# Fitting a nanobody to precorrin-2 dehydrogenase

How can a binder satisfy a surface that mixes oily side chains, charges and exposed backbone? Nonpolar groups benefit from burial, while polar groups need new partners when they lose their water. This site on precorrin-2 dehydrogenase from Anaerovibrio poses both demands to a nanobody.

Target sequence: MGAAMYPINMRLEGQAAAVVGGGSVAYRKIKHLVAEKATVVVVAPRVLPEIEELMASGRVIWQKSTHEEFRWRYGAFRLVFAATDDFAANAEVCRQARAAGALVNSATEPKDCDFFVPAVIRQGELEMTVATGGSSPAFARLVKADMEKRYHPGVGEFLEWLGTARKELLKTVEGTQRRQKLWRQAMKQEIMDLILQGRMEQAKDEVRKEISGAGAESSDSTGGDQGKI

Starting nanobody: EVQLLESGGGLVQPGGSLRLSCAASGFTFRNLVMSWVRQAPGKGPEWVSAIIVKVDITDYADSVKGRFTISRDNSKNTLYLQMNSLRAEDTAVYYCAKTNKMGSPGYLYRGQGTLVTVSS

Modelled complex:
């Protein structure tokens, strides 16, 4: 376990990934990859009906073959998941796919993995991840459930609203540094408390008050036309 | 609408060659499979070859490996099948198909086909 892990967000839309295996482990990997708008090639002689259903997404291709029959093309896949229950098969898939330039994950051997997929909480555009370094998957699930309860779907709605408020601020407040200062002042713990309590309209009103009052003063008192962000 | 138009079929002697074309229109070239499927008189459809477009990975039925080559020209939105060393048993109507499954004669869309006859 001793290797350091560097957390990243990887853009998979428009990229290809492969999942070797047709069972429930493979299904979960495929489902998540489809949600990230990746193209997924599933390599397995047989697949679960749930995997066949995912083909309707237009992002899943079934390569009906064993891993031994499949020919890896250099640079074809960003990510490859060895998701069978066969340790030897998974090890060979990892070796071949890595030689073909992919980052690999094994369902059966952590030492074969180039990356790990953490627990993910997603509320709209807000994304949070939980990783325990392999110490306790059960604890990661507990933390995820707690965070999902605390950061409920309304948080994503508020974040979407913040995006629209930001666009409006660009129209009414001149100067990049001024706008940044207003946002830092508006994003206080009080806003967070209101959001978590489900008081979205009150939270919006507090943000509006912070950016409107200072923006009106800045616009009136400075009088200058300045660049936008 | 999706349209697939095959051409290039004809009569050829055993050992000869033909190149089939399939002009595609009406769809975005996404991460799907383009395939060739053939149907001989009185027989069921048989998968011949396919390409996973996004990753440029090809595969062939055992009966045609080494003799047939699938390819495509993205700029012309056209799929090709180069058929060499033709045999009498290659006689069939050849269909171009859009699918999401390698190694299967199934399809989401198929053209009307082009006849290939291999005869002395």
């Amino acid at each position: 376990m001793g290797a350091a892990m560097y957390p990243i967000n990887m853009r998979l839309e428009g990229q290809a990934a492969a999942v070797v295996g047709g069972g429930s482990v493979a299904y979960r990997k495929i489902k998540h990859l489809v949600a990230e708008k990746a193209t997924v090639v599933v390599v397995a002689p047989r697949v679960l009906p749930e995997i066949e259903e995912l083909m309707a997404s237009g992002r899943v291709i079934w390569q009906k073959s064993t891993h031994e029959e499949f020919r890896w093309r250099y640079g074809a896949f960003r990510l490859v998941f060895a998701a069978t229950d066969d340790f030897a098969a998974n090890a060979e898939v990892c070796r071949q796919a890595r030689a073909a330039g992919a980052l690999v994950n094994s369902a059966t051997e952590p030492k074969d993995c180039d990356f790990f997929v953490p627990a993910v909480i997603r509320q709209g555009e807000l994304e949070m991840t939980v990783a325990t370094g392999g110490s306790s998957p059960a604890f990661a699930r507990l933390v995820k459930a707690d965070m999902e309860k605390r950061y409920h779907p309304g948080v994503g709605e508020f974040l979407e609203w913040l995006g629209t408020a930001r666009k409006e601020l660009l129209k009414t407040v001149e100067g990049t540094q001024r706008r940044q200062k207003l946002w830092r002042q508006a994003m206080k713990q009080e806003i967070m408390d209101l959001i978590l309590q489900g008081r979205m309209e009150q939270a919006k009103d507090e943000v509006r008050k912070e950016i409107s009052g200072a923006g009106a003063e800045s616009s009136d008192s400075t009088g200058g036309d300045q660049g936008k962000i | 609408e999706v349209q697939l138009l095959e051409s290039g079929g004809g009569l050829v002697q055993p050992g000869g060659s033909l190149r089939l074309s399939c002009a595609a229109s009406g769809f975005t070239f996404r991460n799907l499979v383009m395939s060739w499927v053939r149907q001989a008189p009185g027989k069921g459809p048989e998968w011949v070859s396919a390409i996973i477009v996004k990753v440029d990975i090809t595969d062939y039925a055992d009966s045609v490996k080494g003799r047939f080559t699938i390819s495509r020209d993205n700029s012309k939105n056209t799929l090709y099948l180069q058929m060499n060393s033709l045999r009498a048993e290659d006689t069939a109507v050849y269909y171009c198909a859009k699918t999401n499954k390698m190694g299967s004669p199934g399809y989401l869309y198929r053209g009307q086909g082009t006849l290939v006859t291999v005869s002395s």

All structures and outcomes here come from computation rather than measurement. Residues are numbered sequentially along each chain, not by an antibody scheme. Each step makes one mutation in a binding loop (CDR) of the working design, the best version so far.

## Step 1: V33Y

Does V33Y give better predicted affinity than the starting nanobody has?

Result: No, far poorer predicted affinity. In CDR1, Val33 rests against the target's Ile61. With tyrosine there, the complex cannot be modelled reliably, perhaps because the ring needs more room than is available. Val33 stays.

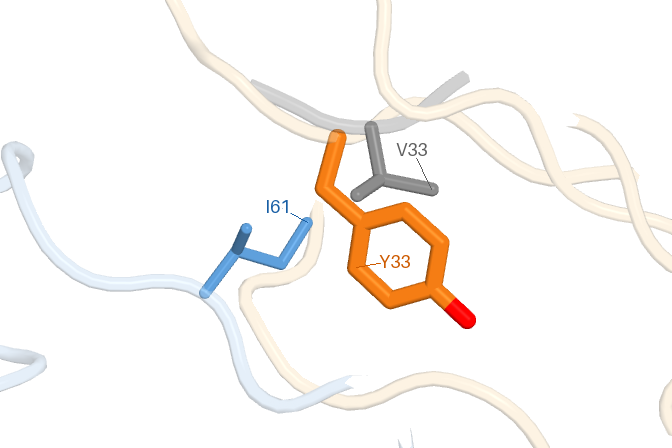
V33Y beside target Ile61, with the old side chain in gray, the new one in orange and the target in blue. Dashes in these pictures mark polar contacts in a single prediction; some don't hold up in repeat predictions, and the text doesn't count them.

## Step 2: K101R

Is K101R predicted to be affinity-enhancing, affinity-reducing or neutral?

Result: Affinity-enhancing, in the model. Lys101 in CDR3 lies against the target's Met55 and Trp62. Arginine keeps both contacts and adds a salt bridge to target Glu52, a plausible source of the gain. K101R enters the working design.

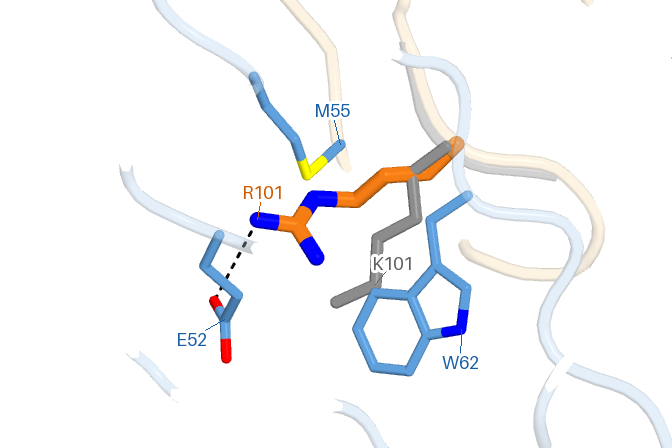
K101R with target Glu52, Met55 and Trp62.

## Step 3: K54W

Should K54W be considered a predicted downgrade from the working design?

Result: Yes, a large one. Lys54 in CDR2 hydrogen-bonds to the backbone of target Gly14 and touches Gln15 and Thr39. The variant has no dependable placement, suggesting that a rigid indole cannot stand in for this flexible, polar-tipped chain. Lys54 stays.

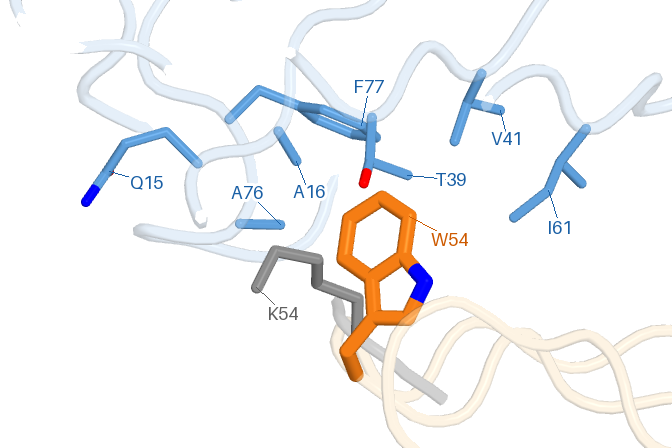
K54W amid target residues including Gln15, Ala16 and Thr39.

## Step 4: V55I

Is predicted binding impaired by V55I?

Result: Yes, it is predicted to be severely impaired. Val55 in CDR2 meets the target's Ala76 and Phe77, and its backbone hydrogen-bonds to Arg73. Isoleucine keeps the packing and reaches target Ala16, while binder Ile57 gains contact with target Ala76, but the hydrogen bond disappears. The extra carbon may shift the loop unfavorably. Val55 stays.

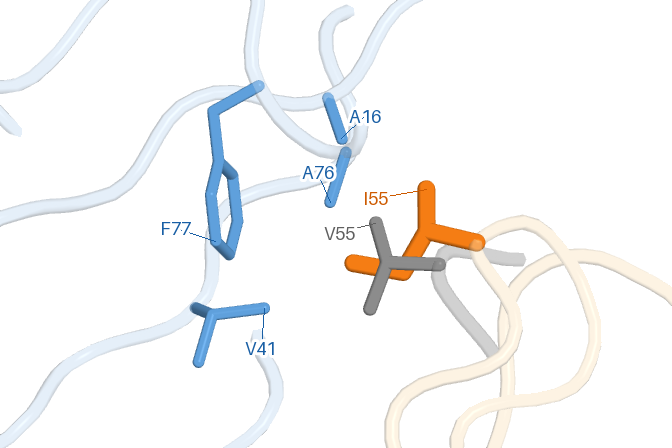
V55I with target Ala16, Val41, Ala76 and Phe77.

## Step 5: M102E

Does M102E improve on the working design's predicted affinity?

Result: No, predicted affinity is much poorer. Met102 in CDR3 forms a backbone-to-backbone hydrogen bond with target Trp62 and leans on Gln63. Glutamate yields no trustworthy complex, possibly because its charge is costly to bury without a partner. The mutation is dropped.

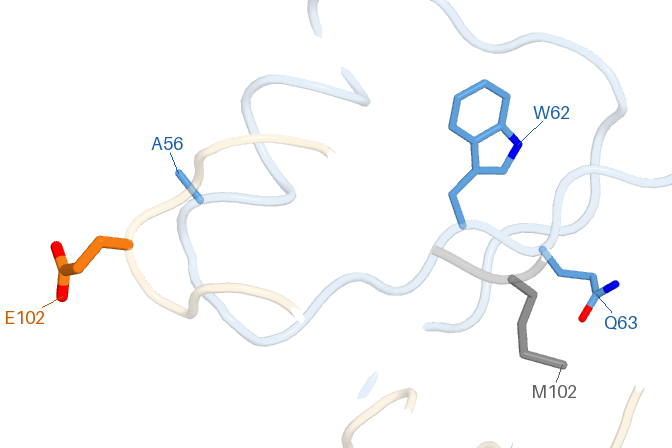
M102E overlaid on the working design's pose, with target Ala56, Trp62 and Gln63.

## Step 6: N100V

How does the model classify N100V: affinity-enhancing, affinity-reducing or neutral?

Result: Affinity-reducing, by prediction. At this CDR3 position, asparagine and valine both touch target Met55 and pair with the backbone of Trp62. The contacts do not explain the decline. Asn100 stays.

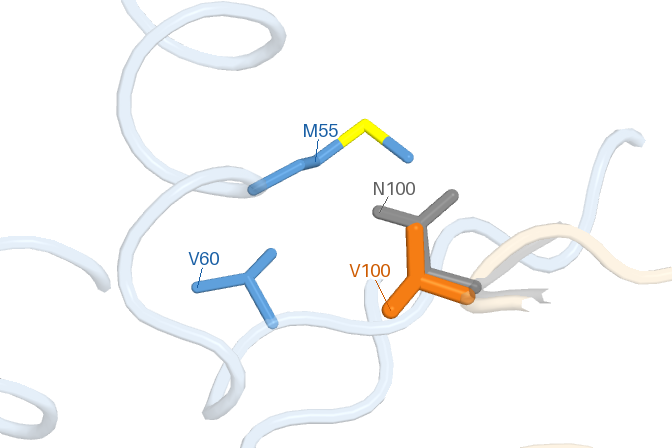
N100V with target Met55 and Val60.

## Step 7: R101V

Does R101V count as a predicted downgrade?

Result: No, a predicted upgrade. Valine gives up arginine's salt bridge to target Glu52 and its contact with Met55, keeping only Trp62. Those losses cannot explain a gain, but valine favors extended backbone shapes and may help the neighboring binder residues pair with the target's strand. Val101 replaces arginine in the working design.

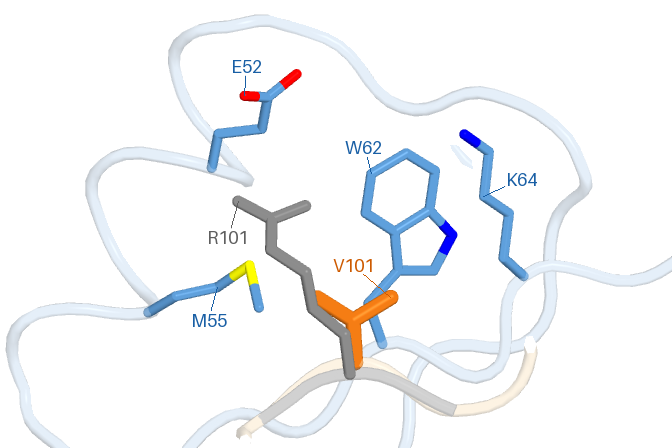
R101V with target Glu52, Met55, Trp62 and Lys64.

## Step 8: I52W

Is modelled binding impaired by I52W?

Result: Yes, heavily, in the model. Ile52 in CDR2 sits against the target's Val41 and Ile61, matching one aliphatic surface to another. The tryptophan variant finds no convincing position on the target, probably because its bulk disrupts that fit. Ile52 stays.

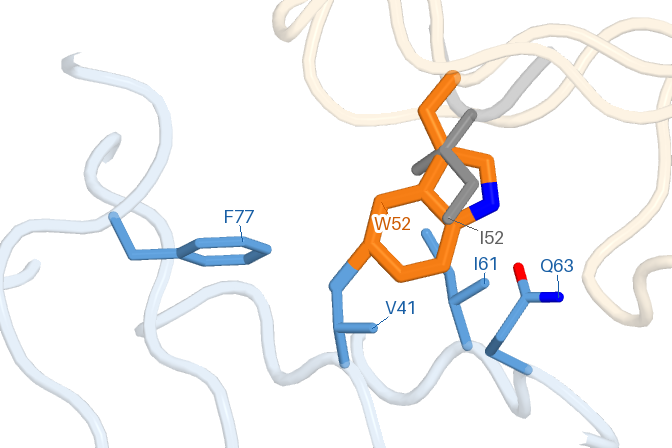
I52W with target Val41, Ile61, Gln63 and Phe77.

## Step 9: V55G

Does V55G give the nanobody better computed affinity?

Result: No, far poorer computed affinity. Glycine removes the side chain that covers the target's Ala76 and Phe77, and the modelled complex becomes uncertain. Lost nonpolar packing and a floppier CDR2 could both contribute. Val55 stays.

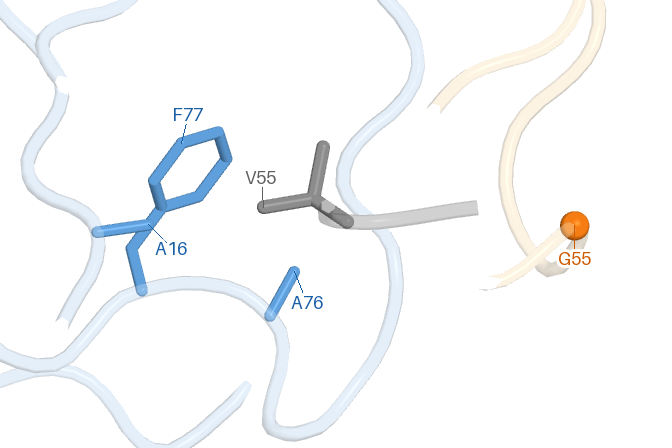
V55G overlaid on the working design's pose, with target Ala16, Ala76 and Phe77.

## Step 10: V101Y

Is V101Y expected to enhance affinity, reduce it or leave it alone?

Result: It is expected to reduce it sharply. Val101 touches target Trp62, and although an aromatic partner might seem suitable, tyrosine gives no reliable arrangement. Since the long lysine and arginine chains both fit here, the ring's width and rigidity are likelier problems than its length. Val101 stays.

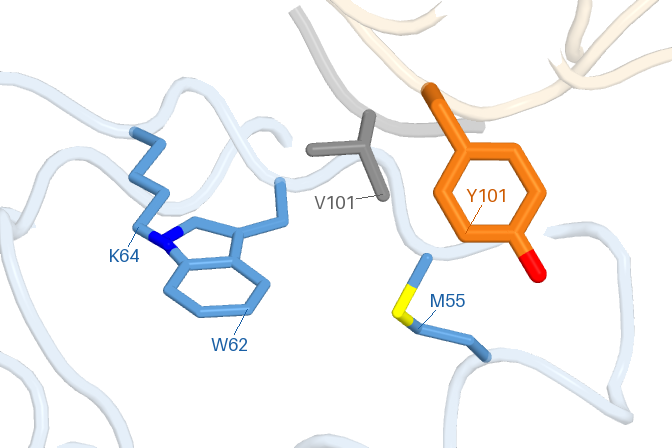
V101Y with target Met55, Trp62 and Lys64.

## Step 11: M102V

Would M102V be a downgrade in predicted binding?

Result: No, it is predicted to be an upgrade. By now Met102 makes backbone hydrogen bonds with both Trp62 and Lys64 of the target, and still touches Gln63. Valine preserves all of this, so the contacts alone offer no explanation. Its branching close to the backbone may steady the strand-like shape those bonds require. M102V is carried forward.

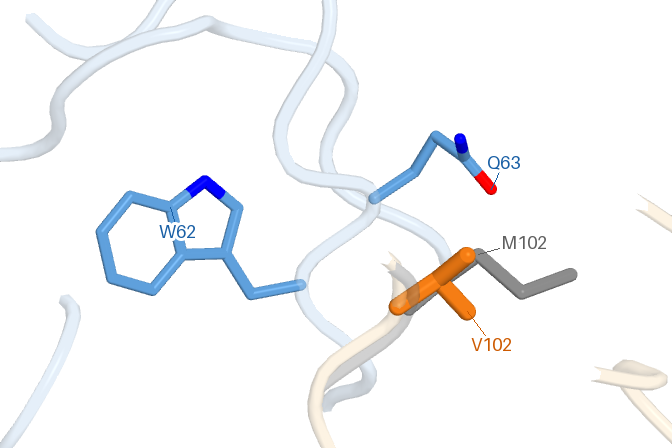
M102V with target Trp62 and Gln63.

## Step 12: G103Q

Is computed binding impaired by G103Q?

Result: No, computed binding is about the same. Gly103 in CDR3 only grazes target Lys64, whereas glutamine lies against it. The added contact may be worth no more than the cost of restraining a flexible side chain. Gly103 stays.

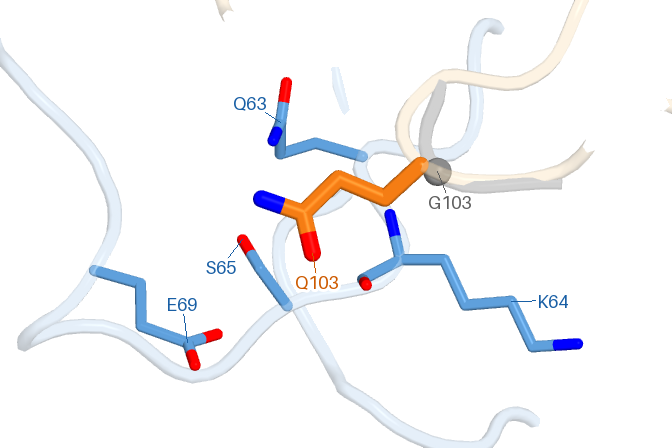
G103Q with target Gln63, Lys64, Ser65 and Glu69.

## Step 13: V55W

Does V55W bring better predicted affinity than the working design has?

Result: No, poorer predicted affinity. Tryptophan keeps valine's contact with target Ala76, reaches Ala16 and Thr39, and makes a backbone hydrogen bond to Arg73. However, it loses Phe77, and binder Lys54 no longer touches target Thr39. The new contacts apparently fail to repay those losses. Val55 stays.

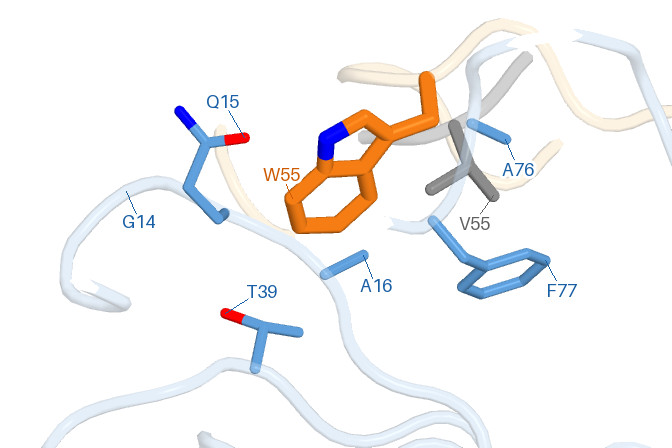
V55W amid target residues including Ala16, Thr39, Ala76 and Phe77.

## Step 14: N100L

In the prediction, is N100L affinity-enhancing, affinity-reducing or neutral?

Result: Neutral, as modelled. Like asparagine, leucine touches target Met55 and pairs with the Trp62 backbone. Elsewhere, target Arg73 gains a backbone hydrogen bond with binder Val55 and loses its salt bridge with binder Asp56, changes that may offset each other. Leucine and asparagine both branch farther from the backbone than valine, hinting that shape matters more than polarity here. Asn100 stays.

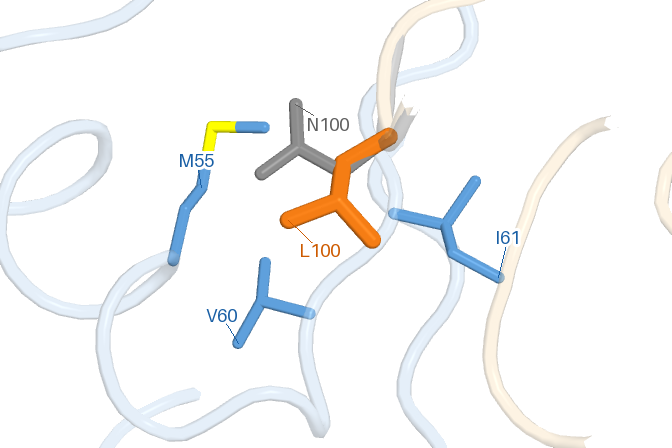
N100L with target Met55, Val60 and Ile61.

## Step 15: V33I

Should V33I be regarded as a predicted downgrade?

Result: Yes, a steep one. Isoleucine touches target Ile61 just as valine does, so the contacts leave the drop unexplained. Together with V33Y, it suggests there is little space for anything larger than valine. Val33 stays.

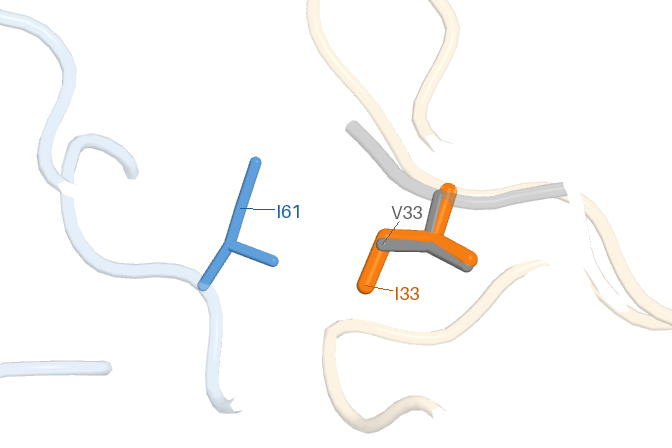
V33I beside target Ile61.

## Which design emerges?

The best design carries K101V+M102V relative to the start, with position 101 passing through arginine on the way. Its predicted binding is far better than the starting nanobody's, and its interface is modelled with confidence.

Final sequence: EVQLLESGGGLVQPGGSLRLSCAASGFTFRNLVMSWVRQAPGKGPEWVSAIIVKVDITDYADSVKGRFTISRDNSKNTLYLQMNSLRAEDTAVYYCAKTNVVGSPGYLYRGQGTLVTVSS

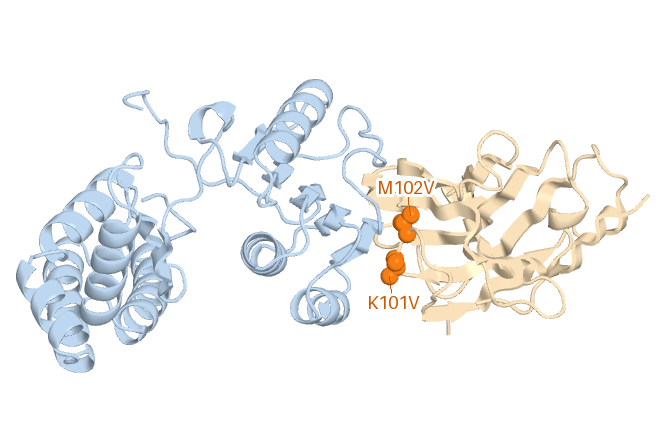
The final complex, with the target in pale blue, the binder in pale orange and the K101V+M102V side chains as orange spheres.

## What does this target want from a binder?

The predictions favor a CDR3 that pairs with the target's strand, joining the backbone of binder positions 100 and 102 to target Trp62, and of 102 to Lys64. Valine does best among the residues tried at 101 and 102, even at the price of a salt bridge. Position 100 prefers asparagine or leucine to valine, and glutamine at 103 adds no clear benefit.

They also favor modest aliphatic side chains on the nonpolar patch: binder Val33 and Ile52 at target Ile61, and binder Val55 and Ile57 at target Phe77. Valine beats both smaller and larger replacements at 55. Binder Lys54, Asp56 and Asp59 supply polar links to target Gly14, Arg73 and Gln63, respectively, although binder positions 56, 57 and 59 remain untested.

The predictions argue against large rings at binder positions 33, 52, 54, 55 and 101, glutamate at 102, and even the small enlargement from valine to isoleucine at 33 or 55.